The starting design was a helical minibinder of 82 residues that lay against the bacterial UPF0102 protein STH1475 mainly through its fourth helix, touching both a loop and a helix of the target.

Target sequence: MSRRVGEAGEQAAAEFLTASGYRIIARNVRFRSGEIDLIAQDGGVLVFVEVKTRRGRRYGTPGEAVTAAKQRRLARLASLYLARLGSEPPPCRFDVVEVEPGPDGRLRCRLIQNAFHA

Starting design: MSIVDRIEEAVDKKDPKEGFKLIKEIYKGVQPEGVKILEEAEKLAEKNIDDSLMLILFALDLVEIGKEAPLTPELVKRALNA

Predicted structure:
Amino acid sequence: MSRRVGEAGEQAAAEFLTASGYRIIARNVRFRSGEIDLIAQDGGVLVFVEVKTRRGRRYGTPGEAVTAAKQRRLARLASLYLARLGSEPPPCRFDVVEVEPGPDGRLRCRLIQNAFHA
Amino acid sequence: MSIVDRIEEAVDKKDPKEGFKLIKEIYKGVQPEGVKILEEAEKLAEKNIDDSLMLILFALDLVEIGKEAPLTPELVKRALNA
Repeated sequence: MSRRVGEAGEQAAAEFLTASGYRIIARNVRFRSGEIDLIAQDGGVLVFVEVKTRRGRRYGTPGEAVTAAKQRRLARLASLYLARLGSEPPPCRFDVVEVEPGPDGRLRCRLIQNAFHA
Repeated sequence: MSIVDRIEEAVDKKDPKEGFKLIKEIYKGVQPEGVKILEEAEKLAEKNIDDSLMLILFALDLVEIGKEAPLTPELVKRALNA
């Protein structure tokens, strides 16, 4: 597992989302059963973000690479986070940020809003 | 060593049988109806050790959130990708 690449990818994703008008709420939200990479706010919508680091063509085309298993994992972890908030949950959504090296060696990000429904 | 520490140890050792035993003991005290839900969850996940270990930790996460997060059969189903 490329933990150092994942950390740089998550930082790049957070910076990209901020530049895109999101407000970062939390990073690396940990439960015993897993972790949410980023939680952000896009206007009135609470957004759970999966950061996907693409290494070559391992996962095929961008947007196709978040497996059903990973989608369900993020949805499960989001349910835990919403339960922690206690009261009526806000409107929420699941986004993916794809991170890959650019030609200049710097990380490039792509946003896939509403990447899946839970 | 606390019961939570023992659960984490069971998961680290990939021992879902011990993990389910211990988490059921917690549920007897905090949500007794959850014991049966965990028994059914154990059966549903028995062929996939990763699912079994995940369910043990998921149930522990729910306990730590408290009574606003009761274990339900619907949550188990969603957690298992069923």

The binder's Asp61 hydrogen-bonded to the backbone of target Arg32 and Ser33 and to the Ser33 side chain, while resting against target Phe31 and Leu80. Binder Glu8 and Glu64 formed salt bridges with that same Arg32, and binder Leu57 and Leu60 leaned on it. Binder Met54, Phe58, Leu62, Ile65 and Ala79 covered the target helix around Arg76, Leu80 and Ala83.

All structures and effects here came from a prediction model, and real binding may differ. Each mutant was built on and compared with the parent sequence, meaning the best design up to that point. Mutated positions always belong to the binder.

The first mutant, aspartate 61 to glutamate with glutamate 68 to isoleucine, was predicted to be severely damaging. The model could not place it reliably. Glu68 had only grazed the target, so the likelier cause was the extra methylene at 61, which could push the carboxylate past its partners in the target loop.

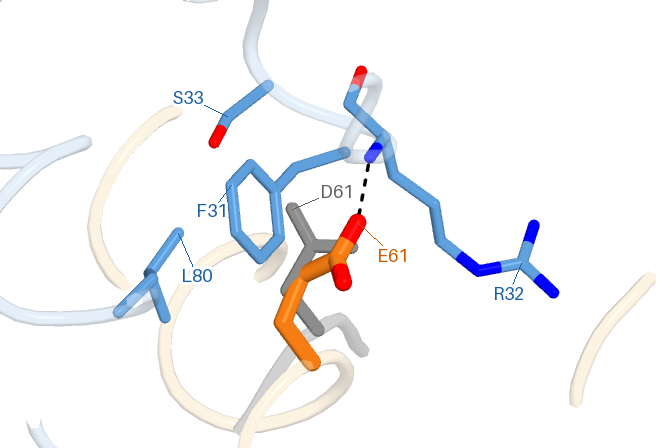
Aspartate 61 to glutamate beside target Phe31, Arg32, Ser33 and Leu80, with the old side chain gray, the new one orange and target residues blue. These views use one predicted model apiece and draw its polar contacts as dashes; a bond that most other predictions lack is treated as absent in the text.

With leucine 62 to glutamine and glutamate 68 to phenylalanine, predicted affinity decreased sharply, and no dependable complex emerged. Leu62 had rested on target Leu80, where a polar amide is probably a poor substitute for hydrocarbon.

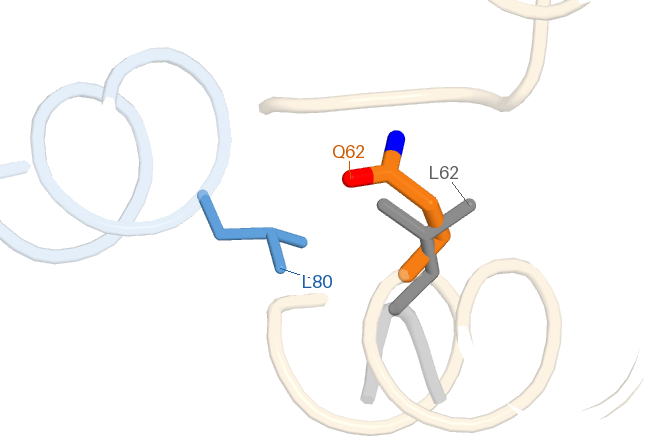
Leucine 62 to glutamine next to target Leu80.

Combining valine 4 to alanine, leucine 57 to glutamate, glutamate 68 to glycine and asparagine 81 to aspartate was predicted to be damaging. Position 57 kept target Ser33 but lost Arg32, despite its new complementary charge, and binder Ala79 left target Arg76. Nonpolar contact with the arginine's stem may have mattered more here than charge.

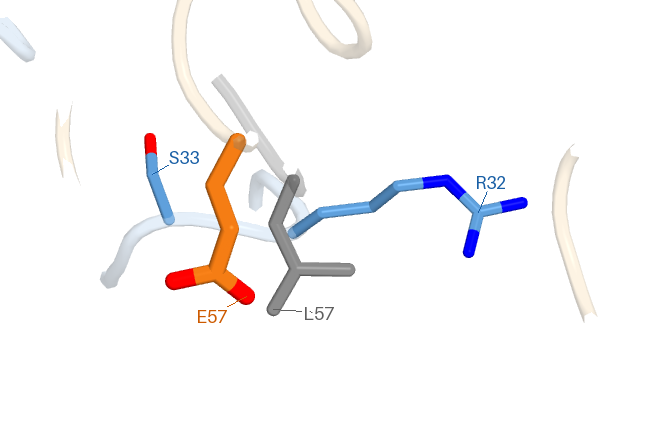
Leucine 57 to glutamate near target Arg32 and Ser33.

Aspartate 61 to glutamate, paired this time with leucine 62 to methionine, decreased predicted affinity greatly. The binding mode was again uncertain. Methionine is a fairly mild replacement for leucine, so suspicion fell on the longer acid at 61.

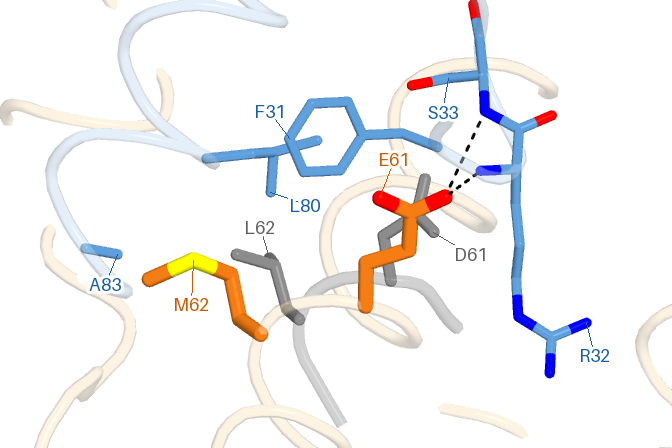
Aspartate 61 to glutamate and leucine 62 to methionine, with target Phe31, Arg32, Ser33, Leu80 and Ala83.

Aspartate 61 to glycine plus glutamate 64 to aspartate was predicted to be very damaging and left no convincing placement. Glycine removed the side chain that had hydrogen-bonded to the target loop, and the shorter acid at 64 may have struggled to reach target Arg32.

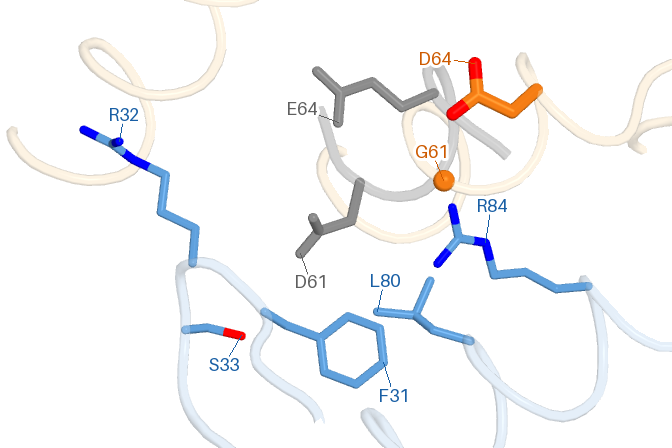
Aspartate 61 to glycine and glutamate 64 to aspartate, with target Phe31, Arg32, Ser33, Leu80 and Arg84.

For leucine 57 to proline with leucine 62 to alanine, predicted affinity decreased. Pro57 lost hold of target Arg32 and Ser33, and may have strained the helix, while Ala62 hardly reached target Leu80. New contacts elsewhere, including a salt bridge from binder Glu68 to target Arg84, did not compensate.

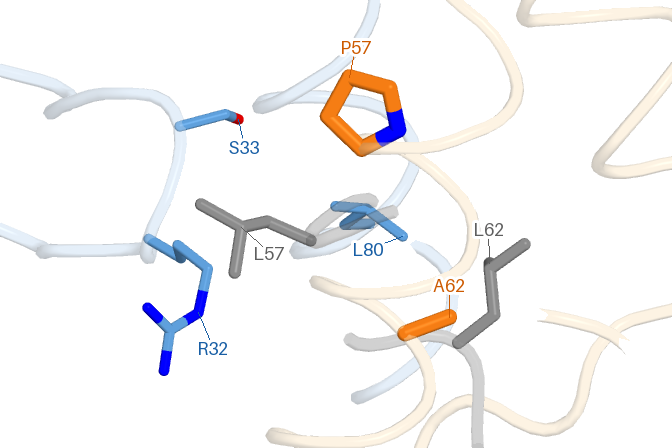
Leucine 57 to proline and leucine 62 to alanine, with target Arg32, Ser33 and Leu80.

The next mutant carried phenylalanine 58 to isoleucine, leucine 60 to methionine, leucine 62 to glutamine and glutamate 64 to asparagine, and was predicted to be highly damaging. It could not be docked with confidence. Residues covering target Arg76, Leu80 and Arg32 had all changed together, so the blame could not be divided.

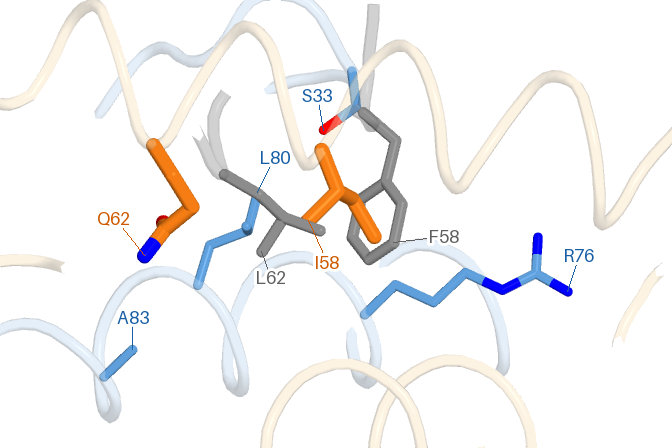
Phenylalanine 58 to isoleucine and leucine 62 to glutamine, with target Ser33, Arg76, Leu80 and Ala83.

Glutamate 64 to asparagine with asparagine 81 to glutamate decreased predicted affinity. The neutral Asn64 could not keep the salt bridge to target Arg32, while position 81 still only brushed target Arg72. The lost charge pair was the simplest explanation.

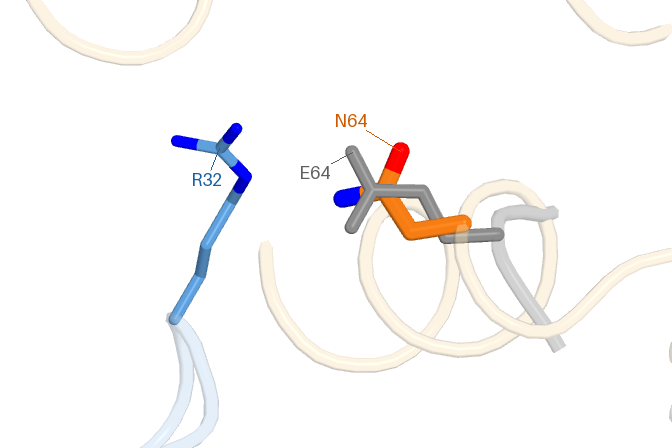
Glutamate 64 to asparagine beside target Arg32.

Glutamate 8, isoleucine 65 and asparagine 81 each to tryptophan, along with alanine 79 to aspartate, were predicted to be badly damaging. No reliable arrangement was found. The acid that had paired with target Arg32 from position 8 was gone, and an indole may have been too large for Ile65's place against target Leu80 and Ala83.

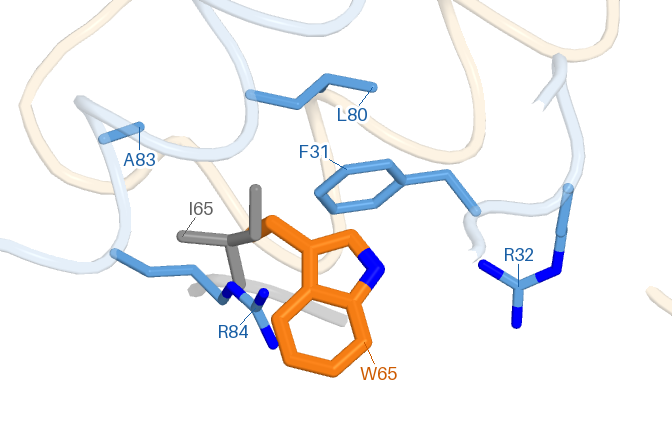
Isoleucine 65 to tryptophan among target Phe31, Arg32, Leu80, Ala83 and Arg84.

After glutamate 8 to valine, phenylalanine 58 to valine, leucine 62 to proline and asparagine 81 to phenylalanine, predicted affinity decreased steeply. The model did not settle on a complex. Proline probably disturbed the main binding helix, and valine offered less surface to target Arg76 and Leu80.

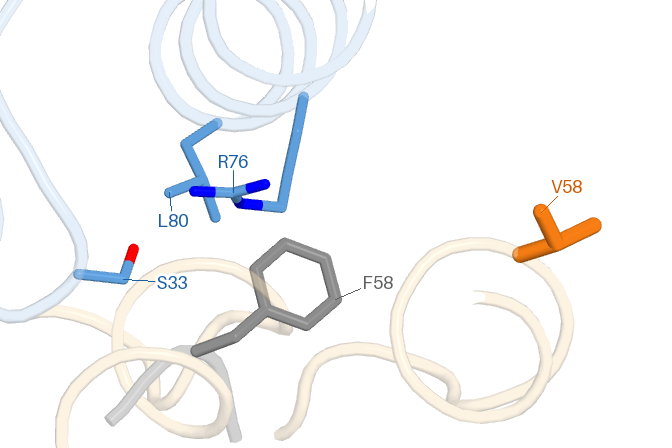
Phenylalanine 58 to valine, overlaid on the parent's pose, with target Ser33, Arg76 and Leu80.

Leucine 44 to glutamate with phenylalanine 58 to tyrosine was predicted to be strongly advantageous, and this became the parent sequence. The contacts did not explain the gain. Tyr58 lay on target Arg76 and Leu80 as phenylalanine had, Glu44 had no consistent partner, and binder Ala79 loosened from target Arg76. Extra negative charge may have suited this arginine-rich surface, but neither mutation was tested alone.

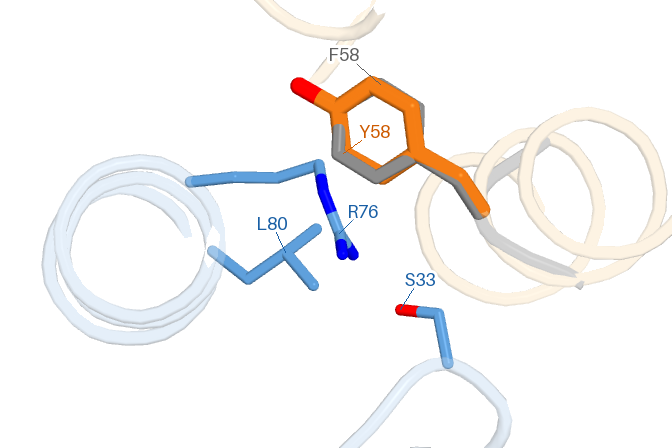
Phenylalanine 58 to tyrosine, with target Ser33, Arg76 and Leu80.

On that background, leucine 57 to asparagine, aspartate 61 to glutamate, leucine 62 to aspartate and asparagine 81 to serine greatly decreased predicted affinity. The binder's position was left unresolved. Besides lengthening residue 61, this set put polar groups where leucines had met the target loop and Leu80.

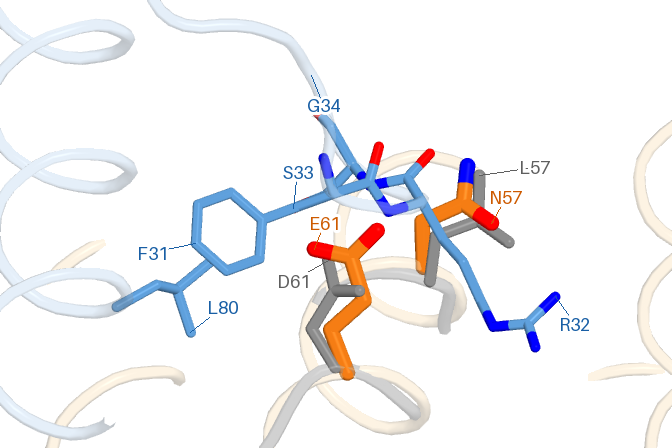
Aspartate 61 to glutamate and leucine 57 to asparagine, overlaid on the parent's pose, with target Phe31, Arg32, Ser33, Gly34 and Leu80.

Methionine 54 to isoleucine, leucine 60 to alanine, glutamate 68 to asparagine and asparagine 81 to lysine were together predicted to be very damaging. The shorter Ile54 and Ala60 only skimmed target Arg76 and Arg32, respectively, although binder Val4 gained contact with the latter. Lys81 stayed against target Arg72, where like charges may have repelled.

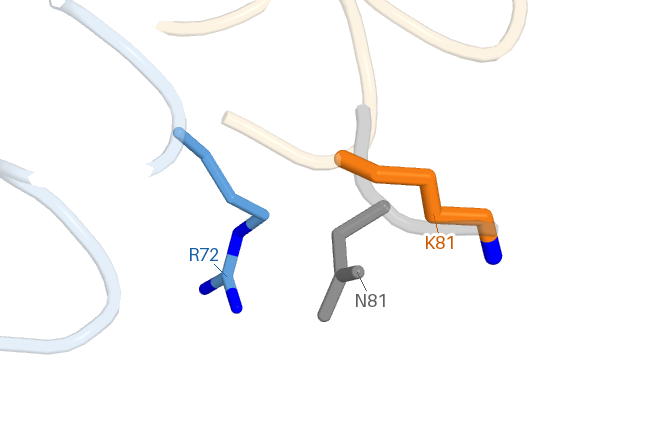
Asparagine 81 to lysine next to target Arg72.

A mutant with valine 4 to isoleucine, leucine 57 to phenylalanine, aspartate 61 to asparagine and alanine 69 to aspartate showed a large decrease in predicted affinity. It had no trustworthy binding mode. Asparagine keeps aspartate's size but swaps a charged acceptor oxygen for a donor group, which may not suit the target loop. The ring at 57 could also have crowded it.

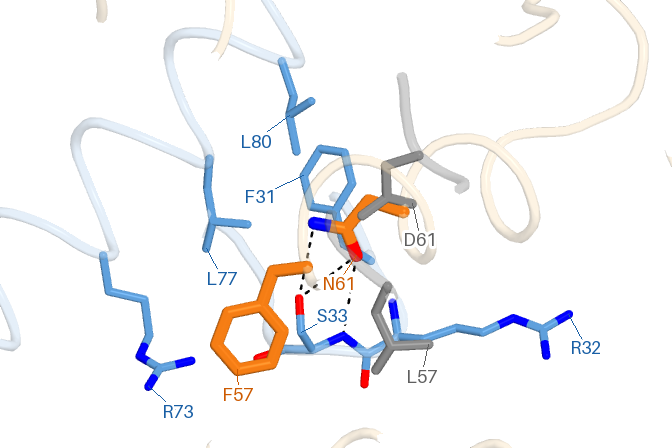
Aspartate 61 to asparagine and leucine 57 to phenylalanine, with target Phe31, Arg32, Ser33, Arg73, Leu77 and Leu80.

Methionine 54 to phenylalanine with alanine 79 to valine was predicted to be damaging. Yet Phe54 added target Ser33 and Arg73 to its Arg76 contact, Val79 settled against that Arg76, and binder Asp51 gained a salt bridge to target Arg73. The broader interface gave no obvious reason for the loss.

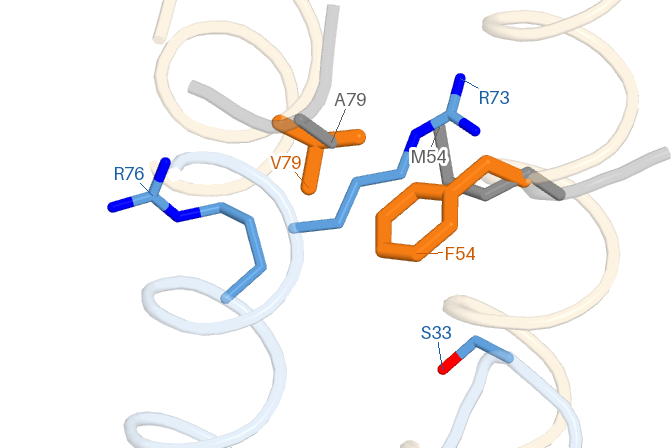
Methionine 54 to phenylalanine and alanine 79 to valine, with target Ser33, Arg73 and Arg76.

Aspartate 51 to glutamate plus tyrosine 58 to leucine was predicted to be tolerated, with essentially no change, and the parent sequence was kept. Glu51 formed salt bridges to target Arg72 and Arg76. Leu58 retained target Arg76 and Leu80 and added Ser33, while binder Met54 spread onto target Ser33, Arg73 and Leu77. A ring at 58 therefore seemed dispensable.

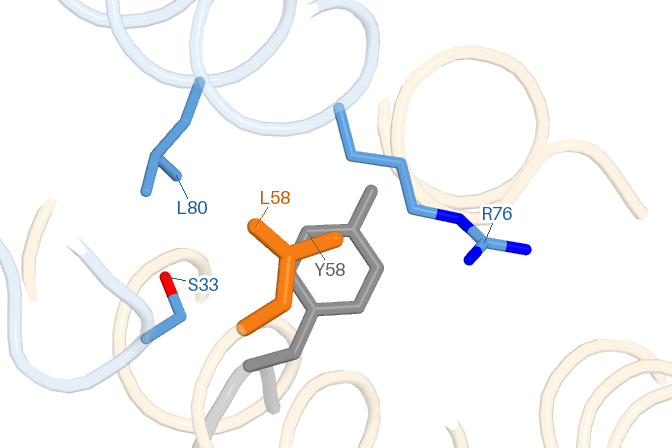
Tyrosine 58 to leucine, with target Ser33, Arg76 and Leu80.

With leucine 57 to isoleucine, isoleucine 65 to threonine, glutamate 68 to isoleucine and arginine 78 to threonine, predicted affinity decreased heavily. Ile57 kept its contacts and Thr78 met target Arg76, but Thr65 gave up target Leu80 and Ala83 for Arg84. Uncovering that nonpolar patch was a plausible cause.

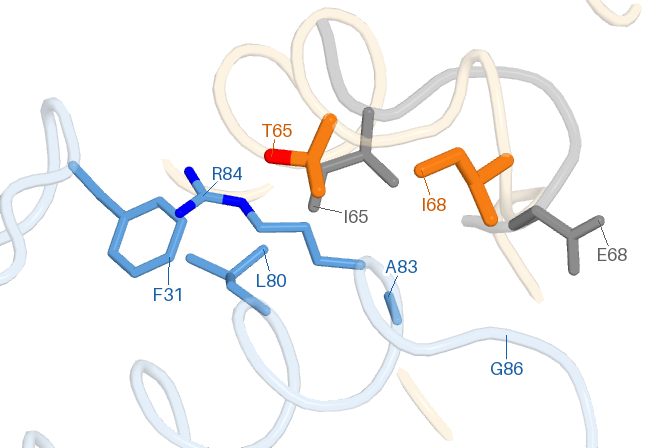
Isoleucine 65 to threonine and glutamate 68 to isoleucine, with target Phe31, Leu80, Ala83, Arg84 and Gly86.

Methionine 54 to phenylalanine, leucine 55 to isoleucine, tyrosine 58 to leucine and leucine 75 to lysine increased predicted affinity, and all were kept. The binder shifted, with Phe54 lying across target Ser33, Arg73, Arg76 and Leu77, Ile55 reaching target Arg76, and Leu58 touching target Ser33, Arg76 and Leu80. Lys75 hydrogen-bonded to the backbone of target Ala83, and binder Glu44 and Asp51 paired with target Arg72 and Arg73, respectively. Phe54 and Leu58 had each appeared earlier without a net gain, so the smaller residue at 58 may have made room for the ring at 54, though no mutant isolated that pairing.

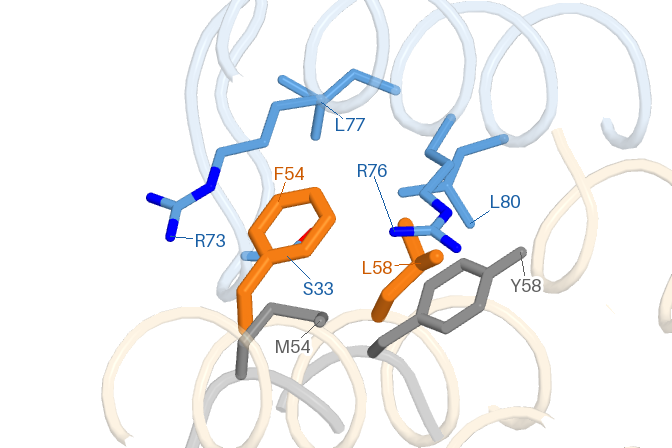
Tyrosine 58 to leucine and methionine 54 to phenylalanine, with target Ser33, Arg73, Arg76, Leu77 and Leu80.

That mutant was the best overall, with a confidently modelled interface and a large predicted improvement over the start. It differed from the starting design at Glu44, Phe54, Ile55, Leu58 and Lys75.

Final design: MSIVDRIEEAVDKKDPKEGFKLIKEIYKGVQPEGVKILEEAEKEAEKNIDDSLFIILLALDLVEIGKEAPLTPEKVKRALNA

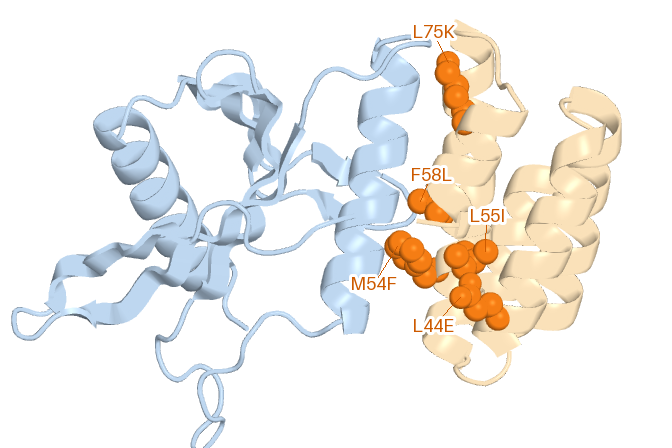
The final complex, with the target pale blue, the binder pale orange and side chains that differ from the start as orange spheres.

For this target, the predictions favored a helix presenting aspartate at binder position 61 to the target's Arg32–Ser33 loop. Every mutant that replaced it lost its reliable placement, although each carried other mutations too. Around it they favored leucines at binder 57 and 60 against the loop, and Leu62 and Ile65 over target Leu80 and Ala83. Near target Arg76 they favored substantial hydrophobic side chains, best as binder Phe54, Ile55 and Leu58 together, with Lys75 reaching the target backbone at Ala83.

Acids suited the rim, with binder Glu8, Glu44 and Asp51 facing target Arg32, Arg72 and Arg73. Binder Glu64 also looked worth keeping, though its salt bridge was not seen in the final model. The predictions argued against proline in the binding helix, small or polar residues at 57, 60, 62 and 65, and assuming that more contacts mean a better design.